Target, a RimJ/RimL family protein N-acetyltransferase from Deinococcus: MRPAGGWDPNPPLQTARLRLEPQRAGHAGAMQAVLADPRVHAFLPSSPPDVEALRERFARLESRRSPDGREGWLNWVVFPRLDGPALGTVQATVRPVAAEADLAYVFAPHAWGQGYGTEAVGALLSFLAGRWGVREAVAQVDTRNHASIRLLTRLGFRQTGFTPHADTFRGEGSDEFTFRLLLAAPRADGQAFR

Starting binder, a nanobody (single-domain antibody): QVQLVESGGGLVQAGGSLRLSCAASGSIFSSSNMGWYRQAPGKQRELVAAIASEGITYYADSVKGRFTISRDNAKNTVYLQMNSLKPGDTAVYYCNLRYREYYALNQYWGQGTQVTVSS

Here is the predicted structure of the unmutated complex.
Amino acid sequence: MRPAGGWDPNPPLQTARLRLEPQRAGHAGAMQAVLADPRVHAFLPSSPPDVEALRERFARLESRRSPDGREGWLNWVVFPRLDGPALGTVQATVRPVAAEADLAYVFAPHAWGQGYGTEAVGALLSFLAGRWGVREAVAQVDTRNHASIRLLTRLGFRQTGFTPHADTFRGEGSDEFTFRLLLAAPRADGQAFR
Amino acid sequence: QVQLVESGGGLVQAGGSLRLSCAASGSIFSSSNMGWYRQAPGKQRELVAAIASEGITYYADSVKGRFTISRDNAKNTVYLQMNSLKPGDTAVYYCNLRYREYYALNQYWGQGTQVTVSS
Repeated sequence: MRPAGGWDPNPPLQTARLRLEPQRAGHAGAMQAVLADPRVHAFLPSSPPDVEALRERFARLESRRSPDGREGWLNWVVFPRLDGPALGTVQATVRPVAAEADLAYVFAPHAWGQGYGTEAVGALLSFLAGRWGVREAVAQVDTRNHASIRLLTRLGFRQTGFTPHADTFRGEGSDEFTFRLLLAAPRADGQAFR
Repeated sequence: QVQLVESGGGLVQAGGSLRLSCAASGSIFSSSNMGWYRQAPGKQRELVAAIASEGITYYADSVKGRFTISRDNAKNTVYLQMNSLKPGDTAVYYCNLRYREYYALNQYWGQGTQVTVSS
């Protein structure tokens, strides 16, 4: 973990077009709206959750850490900087001793095709490299999820692994690619990843 | 927090059998997909066998017919019965637990147990 000093492990982040709000119980309604569209669940095992289930989960995640304190469990809800509905979510599971983070993200269909995913995940990567000292980001993606593969490739990830039948959804196997990105130590001007 | 503890590894002659066990702490085992991976020196870690929370199984071609994965939800334990062992099965075997809550994937790994098959 970071040195003692009371810093916020999951602060608000901002980009040219987006604000990334630290996920809280109060975001349950906004995220339920994102997750209600069945197209969002094409490569996820779960059914759309109800608002109360989301609220309880989000409340638990407000600690921003694993129960044993060894991992950062970081979550943001993505909004346009101006008024508008939630666009999606980005998350990181940070293992500080290994200087490694697993990434995940989900975006609503109305947010697709506009570069929002690349922009939000890029901001997350810069934050992780700077404030958390992460040196390698990892993502695991169903091999059929071409949109996610394109997003990762655009951000400079490269495929480092393939696991047939890595998971099972609704009785069917899911083959996964593993993608990795090496992150440089940040400079004073905030250039963190490449 | 889930902890995974493997046991049952060891040294065995070719043709022999071993049974690996992996005990999981916590309450999410019955809702989780379990797997056994192995990694030999100089090789990438590979999935050997998997068993979904609903019981559907998968085996890598190299072990199909010789290895059997099973689970006991009451004991929070997954097993790998390894029969007709060959020297090429020598590796560290790792237990893996995958649990999804909506869009979030949580993975946990055991520390590994050594299996050595001598000719």

Enzymes of this family move an acetyl group from acetyl-CoA onto the N-terminus of a protein. Everything below about structure or binding was computed; none of it was measured at the bench. Residue numbers simply count along each chain as shown and do not follow an antibody numbering scheme.

The site on the target is mixed. One side is acidic, with Asp167 and Glu176. Another is basic, with Arg57 and Arg60 on a helix. Between them lie greasy or neutral surfaces: Leu35, Leu44, Pro45, Leu54, Thr89 and Val106. A further edge is formed by Thr163, His165, Thr168 and Gly171.

In the starting model, the binder's third loop (CDR3) did most of the work. Its Arg98 and Arg100 faced the acidic side, Glu101 paired with the two arginines, and Tyr102 and Tyr103 covered the middle. Asn33 in CDR1 hydrogen-bonded to Asp167 and to the backbone of Thr168. Leu47, Ala52, Ile56 and Tyr58 lined the outer edge.

Each step below was tested against the current lead, which at first was the starting binder.

## Step 1: Y58K

Tyr58, in CDR2, rested against the target's His165. The change put a long, positively charged lysine in its place.

Predicted binding was about the same, and the current lead stayed as it was. Lys58 found no lasting partner on the target, and the binder sat differently in the model. The contacts do not show what made up for the lost tyrosine.

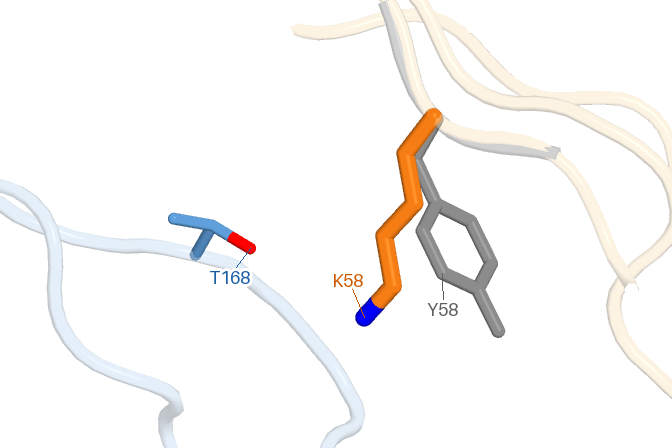
Y58K near the target's Thr168, with the old side chain in gray, the new one in orange and the target in blue. Dashes in these pictures mark polar contacts in a single prediction; only those that persist from model to model count as bonds in the text.

## Step 2: R98A/R100L

Both CDR3 arginines formed salt bridges with the target's Asp167 and Glu176. Arg98 also hydrogen-bonded to the backbone of Ala166, and Arg100 lay along Pro45. The change replaced them with small Ala98 and greasy Leu100.

The pair was predicted to diminish binding severely, so it was not carried forward. The model could not place either new side chain reliably. Probably the two target acids were left without positive partners, though this step alone cannot say which arginine mattered more.

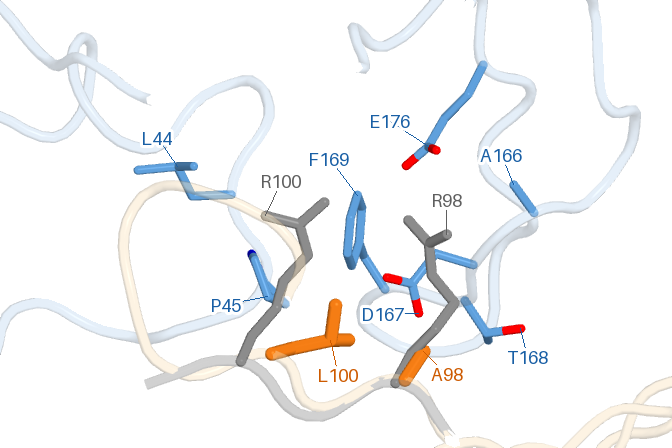
R98A/R100L beside the target's Pro45, Ala166, Asp167 and Glu176.

## Step 3: L105R

Leu105, in CDR3, made only glancing contact with the target's Gln140 and Asp167. The change brought a third arginine to the loop.

Predicted binding was much weaker, and the current lead was kept. Arg105 did form a salt bridge with Glu176, but the binder shifted. Asn33 lost its hydrogen bond to the Thr168 backbone, while Leu47 and Ala52 came away from Thr163 and Thr168. The new charge pair probably did not repay those losses.

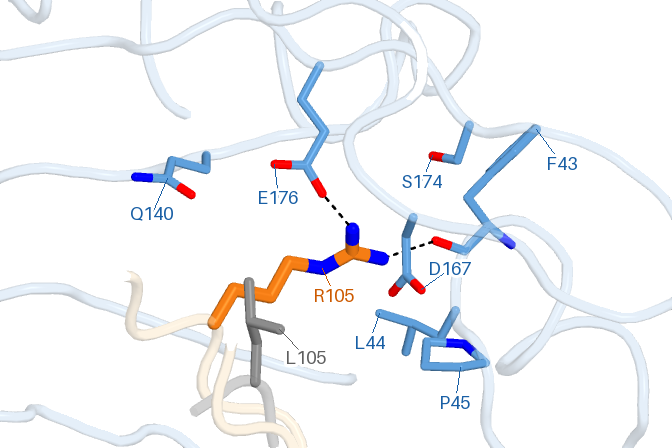
L105R, with the target's Gln140, Asp167 and Glu176 among the residues drawn.

## Step 4: I56T

Ile56, in CDR2, sat against the target's Gly171. Threonine is similar in shape but smaller and more polar.

The prediction hardly moved, and the current lead did not change. Thr56 kept only a faint touch on Gly171. A likely reading is that this edge contact contributed little, since glycine offers no side chain to grip.

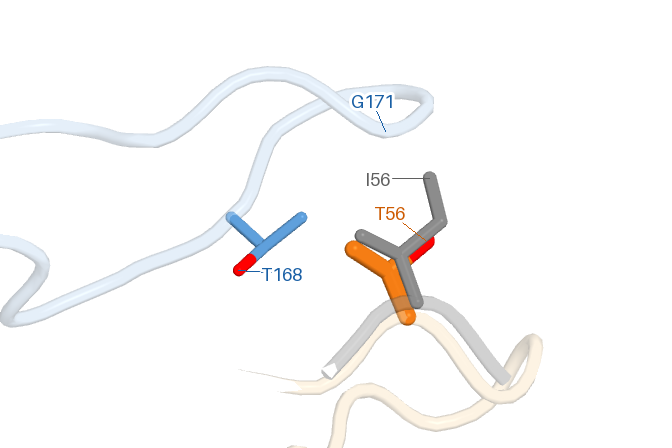
I56T beside the target's Thr168 and Gly171.

## Step 5: E54T

Glu54, also in CDR2, brushed the target's Thr168 and Gly171. The change removed its negative charge and shortened the side chain.

Binding was predicted to be weaker, and the change was dropped. Thr54 made no lasting contact, and Tyr102, away in CDR3, lost its contact with Arg57. So light a contact at position 54 does not really explain the drop.

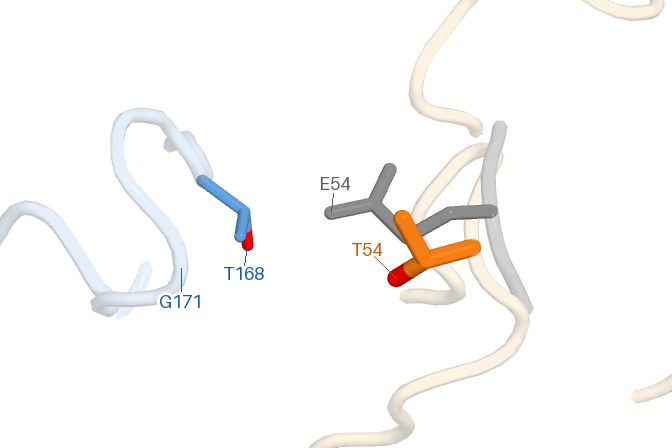
E54T near the target's Thr168 and Gly171.

## Step 6: E101T

Glu101, in CDR3, formed salt bridges with the target's Arg57 and Arg60. Threonine is polar but carries no charge.

This change was predicted to diminish binding by a large margin, and the current lead stood. Thr101 ended up against Val106 in a shifted pose. Tyr102 lost Leu54 and Arg57, and Tyr103 lost its hydrogen bond to Gln23. Most likely the two target arginines needed a negative partner that threonine could not supply.

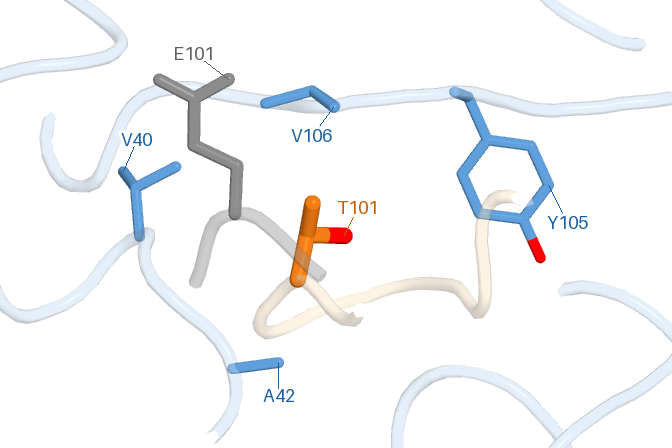
E101T, drawn with the target's Val40, Ala42, Tyr105 and Val106.

## Step 7: R100Y

Arg100 lay along the target's Pro45 and shared Asp167 and Glu176 with Arg98. The change gave up its charge for an aromatic ring.

Predicted binding was stronger, and R100Y became the current lead. Tyr100 settled against Leu44 and Pro45, while Tyr103 let go of Leu44. The ring probably suited this greasy patch better than a charged chain did, with Arg98 still there to answer the acids.

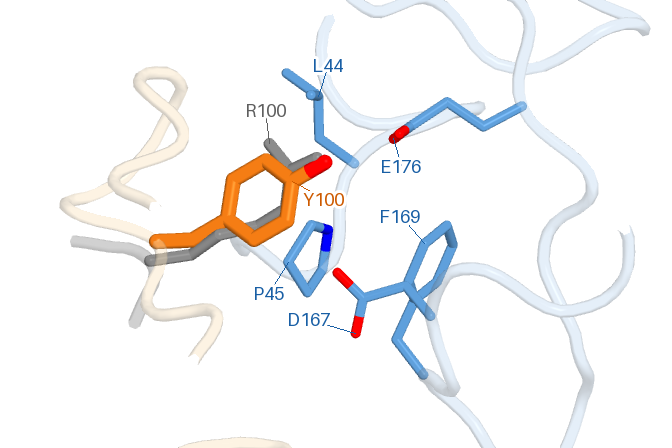
R100Y between the target's Leu44 and Pro45 and its acidic Asp167 and Glu176.

## Step 8: R98Y

Arg98 still held its salt bridges to the target's Asp167 and Glu176 and its hydrogen bond to the Ala166 backbone. This step made the same kind of swap, arginine to tyrosine, two residues earlier in the loop.

Here predicted binding became much weaker, and the lead with Tyr100 was retained. The model gave no reliable position for Tyr98. Tyrosine carries no positive charge, which is the likely reason it could not stand in for arginine beside two acids.

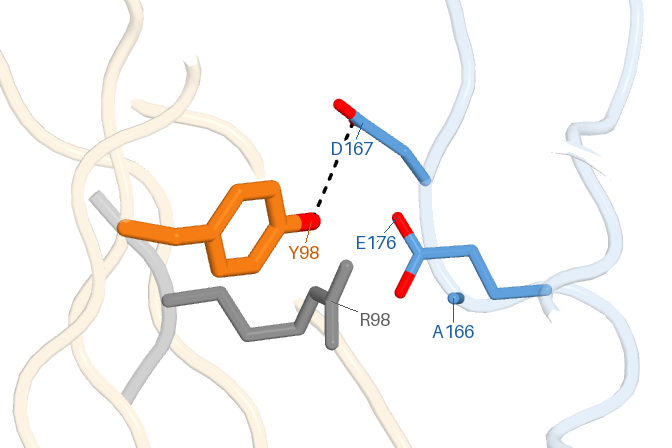
R98Y beside the target's Ala166, Asp167 and Glu176.

## Step 9: N106Y

Asn106, near the end of CDR3, had no lasting contact with the target. Tyrosine offered a larger, aromatic side chain.

No real difference was predicted, so the current lead was unchanged. Yet Tyr106 hydrogen-bonded to Arg57 and lay on Trp73, and Tyr100 gained a hydrogen bond to Asp167. The contacts do not explain why these additions brought no predicted gain.

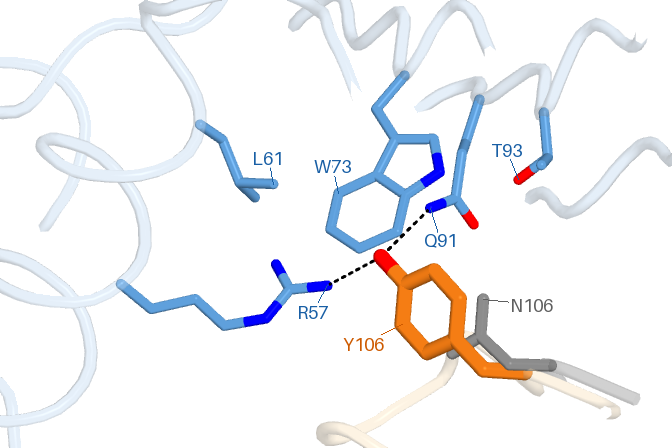
N106Y reaching toward the target's Arg57 and Trp73.

## Step 10: Y58V/Y103F

Tyr58 rested on the target's His165, and Tyr103 lay against Thr89 and Val106. The change trimmed the first to valine and took only the hydroxyl group off the second.

The pair was predicted to weaken binding greatly and was set aside. Phe103 actually touched more of the target, including Leu35, Leu44 and Gln91, and Val58 kept His165. But the binder shifted, and the Asn33, Leu47 and Ala52 contacts at the outer edge were lost, which probably cost more than was gained. The two changes cannot be judged separately.

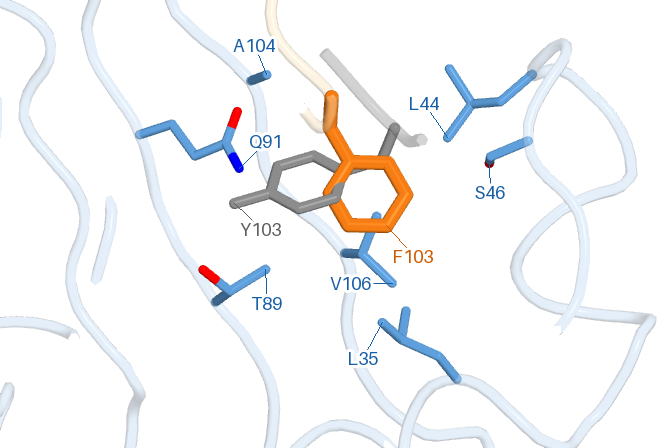
The Y103F part of the change, among the target's Leu35, Leu44, Thr89, Gln91 and Val106.

## Step 11: Y102P/L105F

Tyr102 lay on the target's Leu54 and Arg57, and its backbone hydrogen-bonded to Ser46. Leu105 made only slight contact with Gln140 and Asp167. The change brought in a rigid proline and a larger, aromatic phenylalanine.

Predicted binding fell a long way, and the current lead remained. Pro102 moved onto Leu35 and Pro49, Phe105 made only light contacts, and Arg98 lost its hydrogen bond to the Ala166 backbone. Proline's stiffness may have disturbed the loop, but the pair does not show which change did the harm.

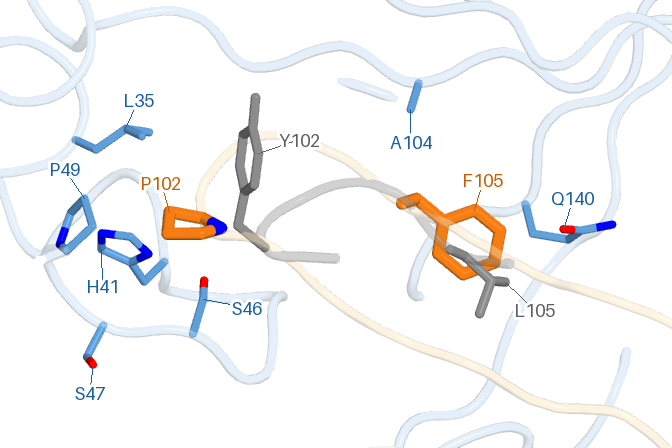
Y102P/L105F, with the target's Leu35, Pro49, Ala104 and Gln140 among the residues drawn.

## Step 12: Y102H

Tyr102 was changed alone this time, from the same contacts with the target's Leu54, Arg57 and Ser46. Histidine keeps a ring, but a smaller and more polar one.

The change was predicted to diminish binding, and the lead was not replaced. His102 touched Arg57 and Leu61 and hydrogen-bonded to Gln91, but it lost Leu54. Nearby, Tyr100 left Leu44 and Glu101 no longer lay against Arg57. The smaller ring probably covered the greasy surface less well.

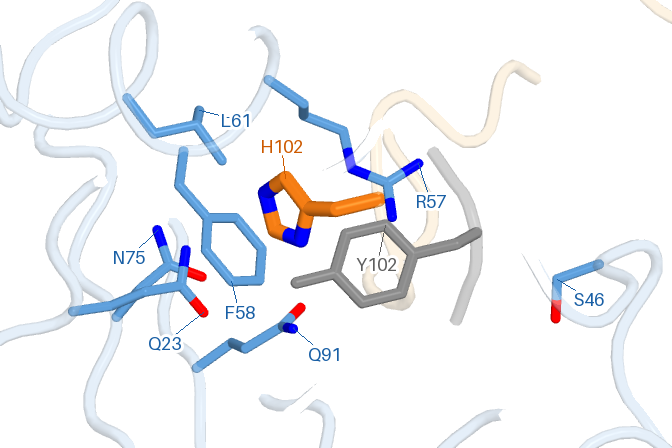
Y102H near the target's Arg57, Leu61 and Gln91.

## Step 13: Y102G

The same tyrosine was next replaced with glycine, which has no side chain at all to set against the target's Leu54 and Arg57.

Binding was again predicted to be weaker, and the current lead held. Gly102 only grazed Arg57 and Gln91. Asn33 also lost its hydrogen bond to the Thr168 backbone, and Tyr100 lost Leu44. The missing aromatic surface is the simplest explanation.

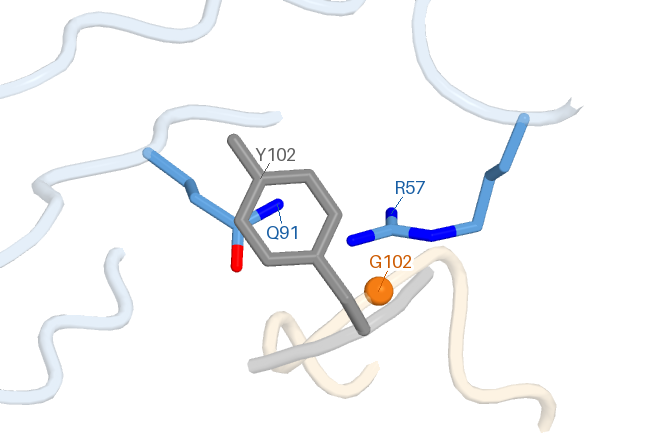
Y102G beside the target's Arg57 and Gln91.

## Step 14: E101T, now with Tyr100

This change had been tried before, when residue 100 was still arginine. In the current lead, Glu101 lay against the target's Arg57 and formed a salt bridge with it.

Much weaker binding was predicted here too, and the change was not kept. Thr101 turned to Trp73, and the outer-edge contacts of Asn33, Leu47 and Ala52 were lost. As before, the likely cause was the loss of a negative charge opposite Arg57.

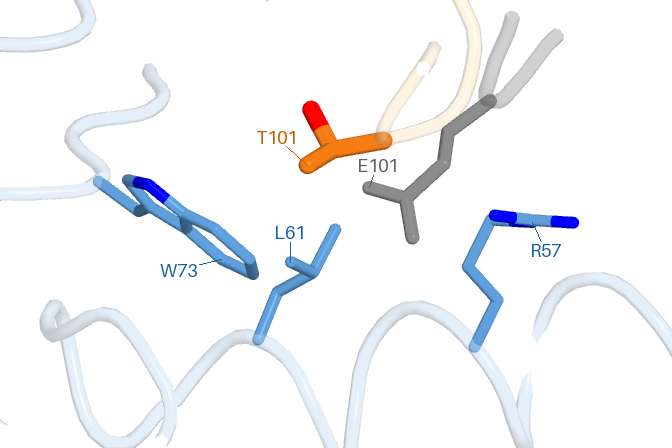
E101T near the target's Arg57, Leu61 and Trp73.

## Step 15: Y58R/N106Q

Tyr58 touched the target's His165, while Asn106 touched nothing for long. The change placed a charged arginine at 58 and a slightly longer amide side chain at 106.

Predicted binding was weaker, and the current lead carried on. Arg58 still rested on His165, and Gln106 found no partner. With so little altered, the contacts do not account for the drop, nor can it be assigned to either change.

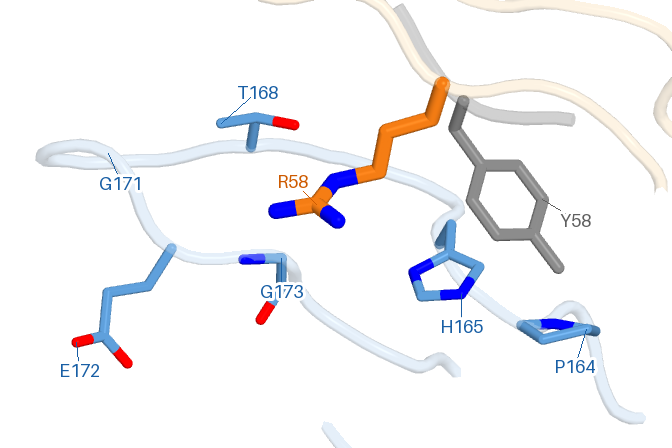
The Y58R part of the change, near the target's Pro164, His165 and Thr168.

## Step 16: R98Y/Y100E

Arg98 was paired with the target's Asp167 and Glu176, and Tyr100 lay on Leu44 and Pro45. The change removed the positive charge and added a negative one two residues away.

The pair was predicted to diminish binding drastically, leaving the current lead in place. Neither new side chain had a dependable position in the model. Losing Arg98's charge beside the target's acids is the likely main problem, as R98Y alone had also done badly. The separate effect of Glu100 is unknown.

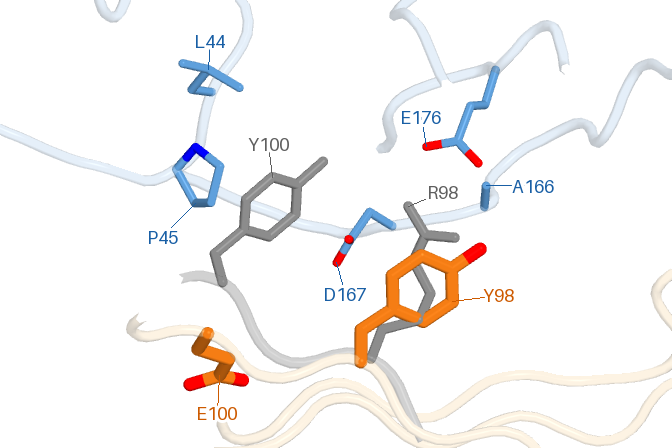
R98Y/Y100E facing the target's Leu44, Pro45, Asp167 and Glu176.

## Step 17: Y58W/Y103I

Tyr58 rested on the target's His165, and Tyr103 on Thr89 and Val106. The change put a larger aromatic at 58 and a compact, greasy, branched side chain at 103.

The pair was predicted to boost binding, and it became the current lead on top of R100Y. Trp58 stayed on His165, and Ile103 lay among Leu44, Ala104, Tyr105 and Val106. The Tyr102 backbone gave up its hydrogen bond to Ser46. A greasy side chain probably suited the surface around 103, but the gain belongs to the pair.

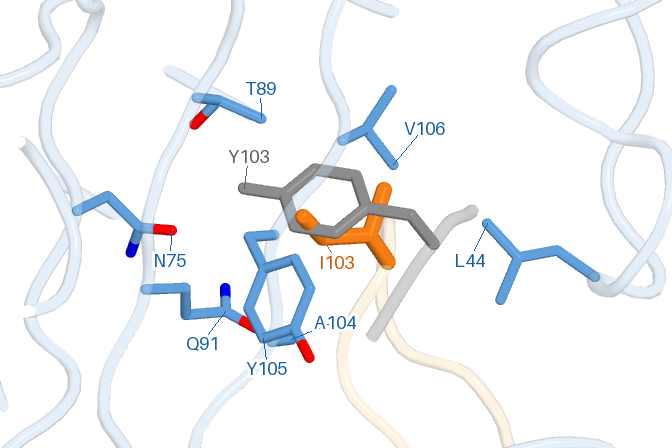
The Y103I part of the change, among the target's Leu44, Ala104, Tyr105 and Val106.

## Step 18: I56P/Y102D

Ile56 sat on the target's Gly171. Tyr102 now covered Leu35, Leu54, Arg57 and Phe58. The change put proline at the first position and a small, negatively charged aspartate at the second.

Predicted binding was essentially level, and the current lead was kept. Pro56 lost its contact, and Asp102 kept only Arg57. A negative charge beside that arginine may have offset the lost aromatic surface, though the pair leaves this unproven.

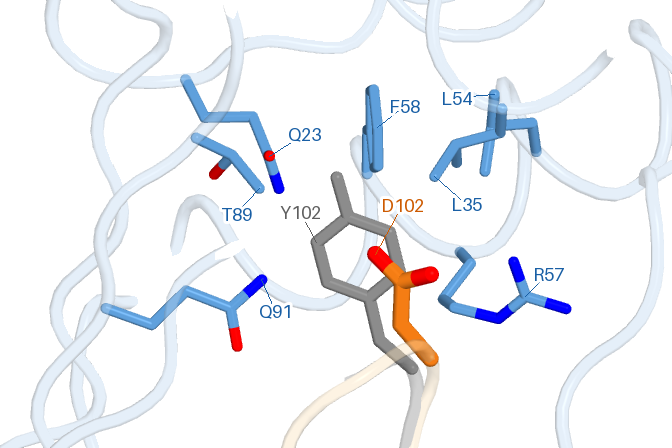
The Y102D part of the change, near the target's Leu35, Leu54, Arg57 and Phe58.

## Where the lead ended up

The overall best was the lead from step 17, which carries Y58W, R100Y and Y103I. Its predicted binding was much stronger than that of the starting binder.

Final binder: QVQLVESGGGLVQAGGSLRLSCAASGSIFSSSNMGWYRQAPGKQRELVAAIASEGITWYADSVKGRFTISRDNAKNTVYLQMNSLKPGDTAVYYCNLRYYEYIALNQYWGQGTQVTVSS

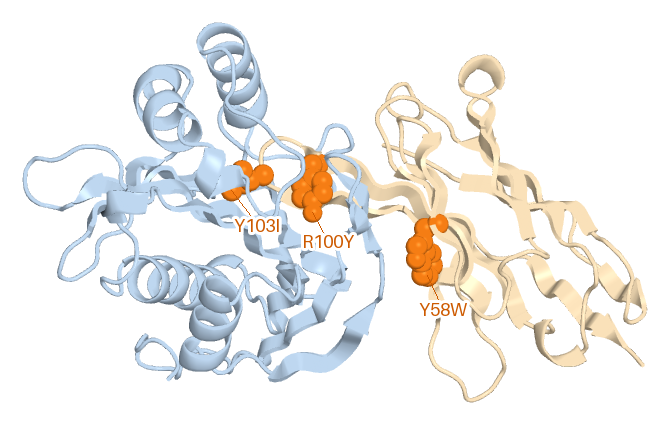
The whole final complex, with the target in pale blue, the binder in pale orange and the side chains that differ from the start as orange spheres.

## What this target wants from a binder

The predictions favor a CDR3 that matches charge with charge at both ends of the site. Position 98 needs a positive side chain for the target's Asp167 and Glu176; every replacement of Arg98 did badly, including tyrosine on its own. Position 101 needs a negative one for Arg57 and Arg60, as threonine failed there in two backgrounds.

Between those ends, the predictions favor greasy and aromatic surface. Tyrosine at 100 suited Leu44 and Pro45 better than arginine did. At 102, a large aromatic ring was preferred over histidine or glycine. Aspartate held level there in a later background, but only alongside another change. Isoleucine at 103 and tryptophan at 58 look promising, though they were tested only together.

The outer edge seems more forgiving. Threonine at 56 and lysine at 58 made little difference, and neither did tyrosine at 106. Glu54 is better left alone, although its contacts do not say why. Arginine at 105 is best avoided: its new salt bridge came with a shifted pose and lost contacts elsewhere. More broadly, an added contact was no guarantee of stronger predicted binding, and several of the poorest changes also loosened Asn33, Leu47 and Ala52 from the edge they held.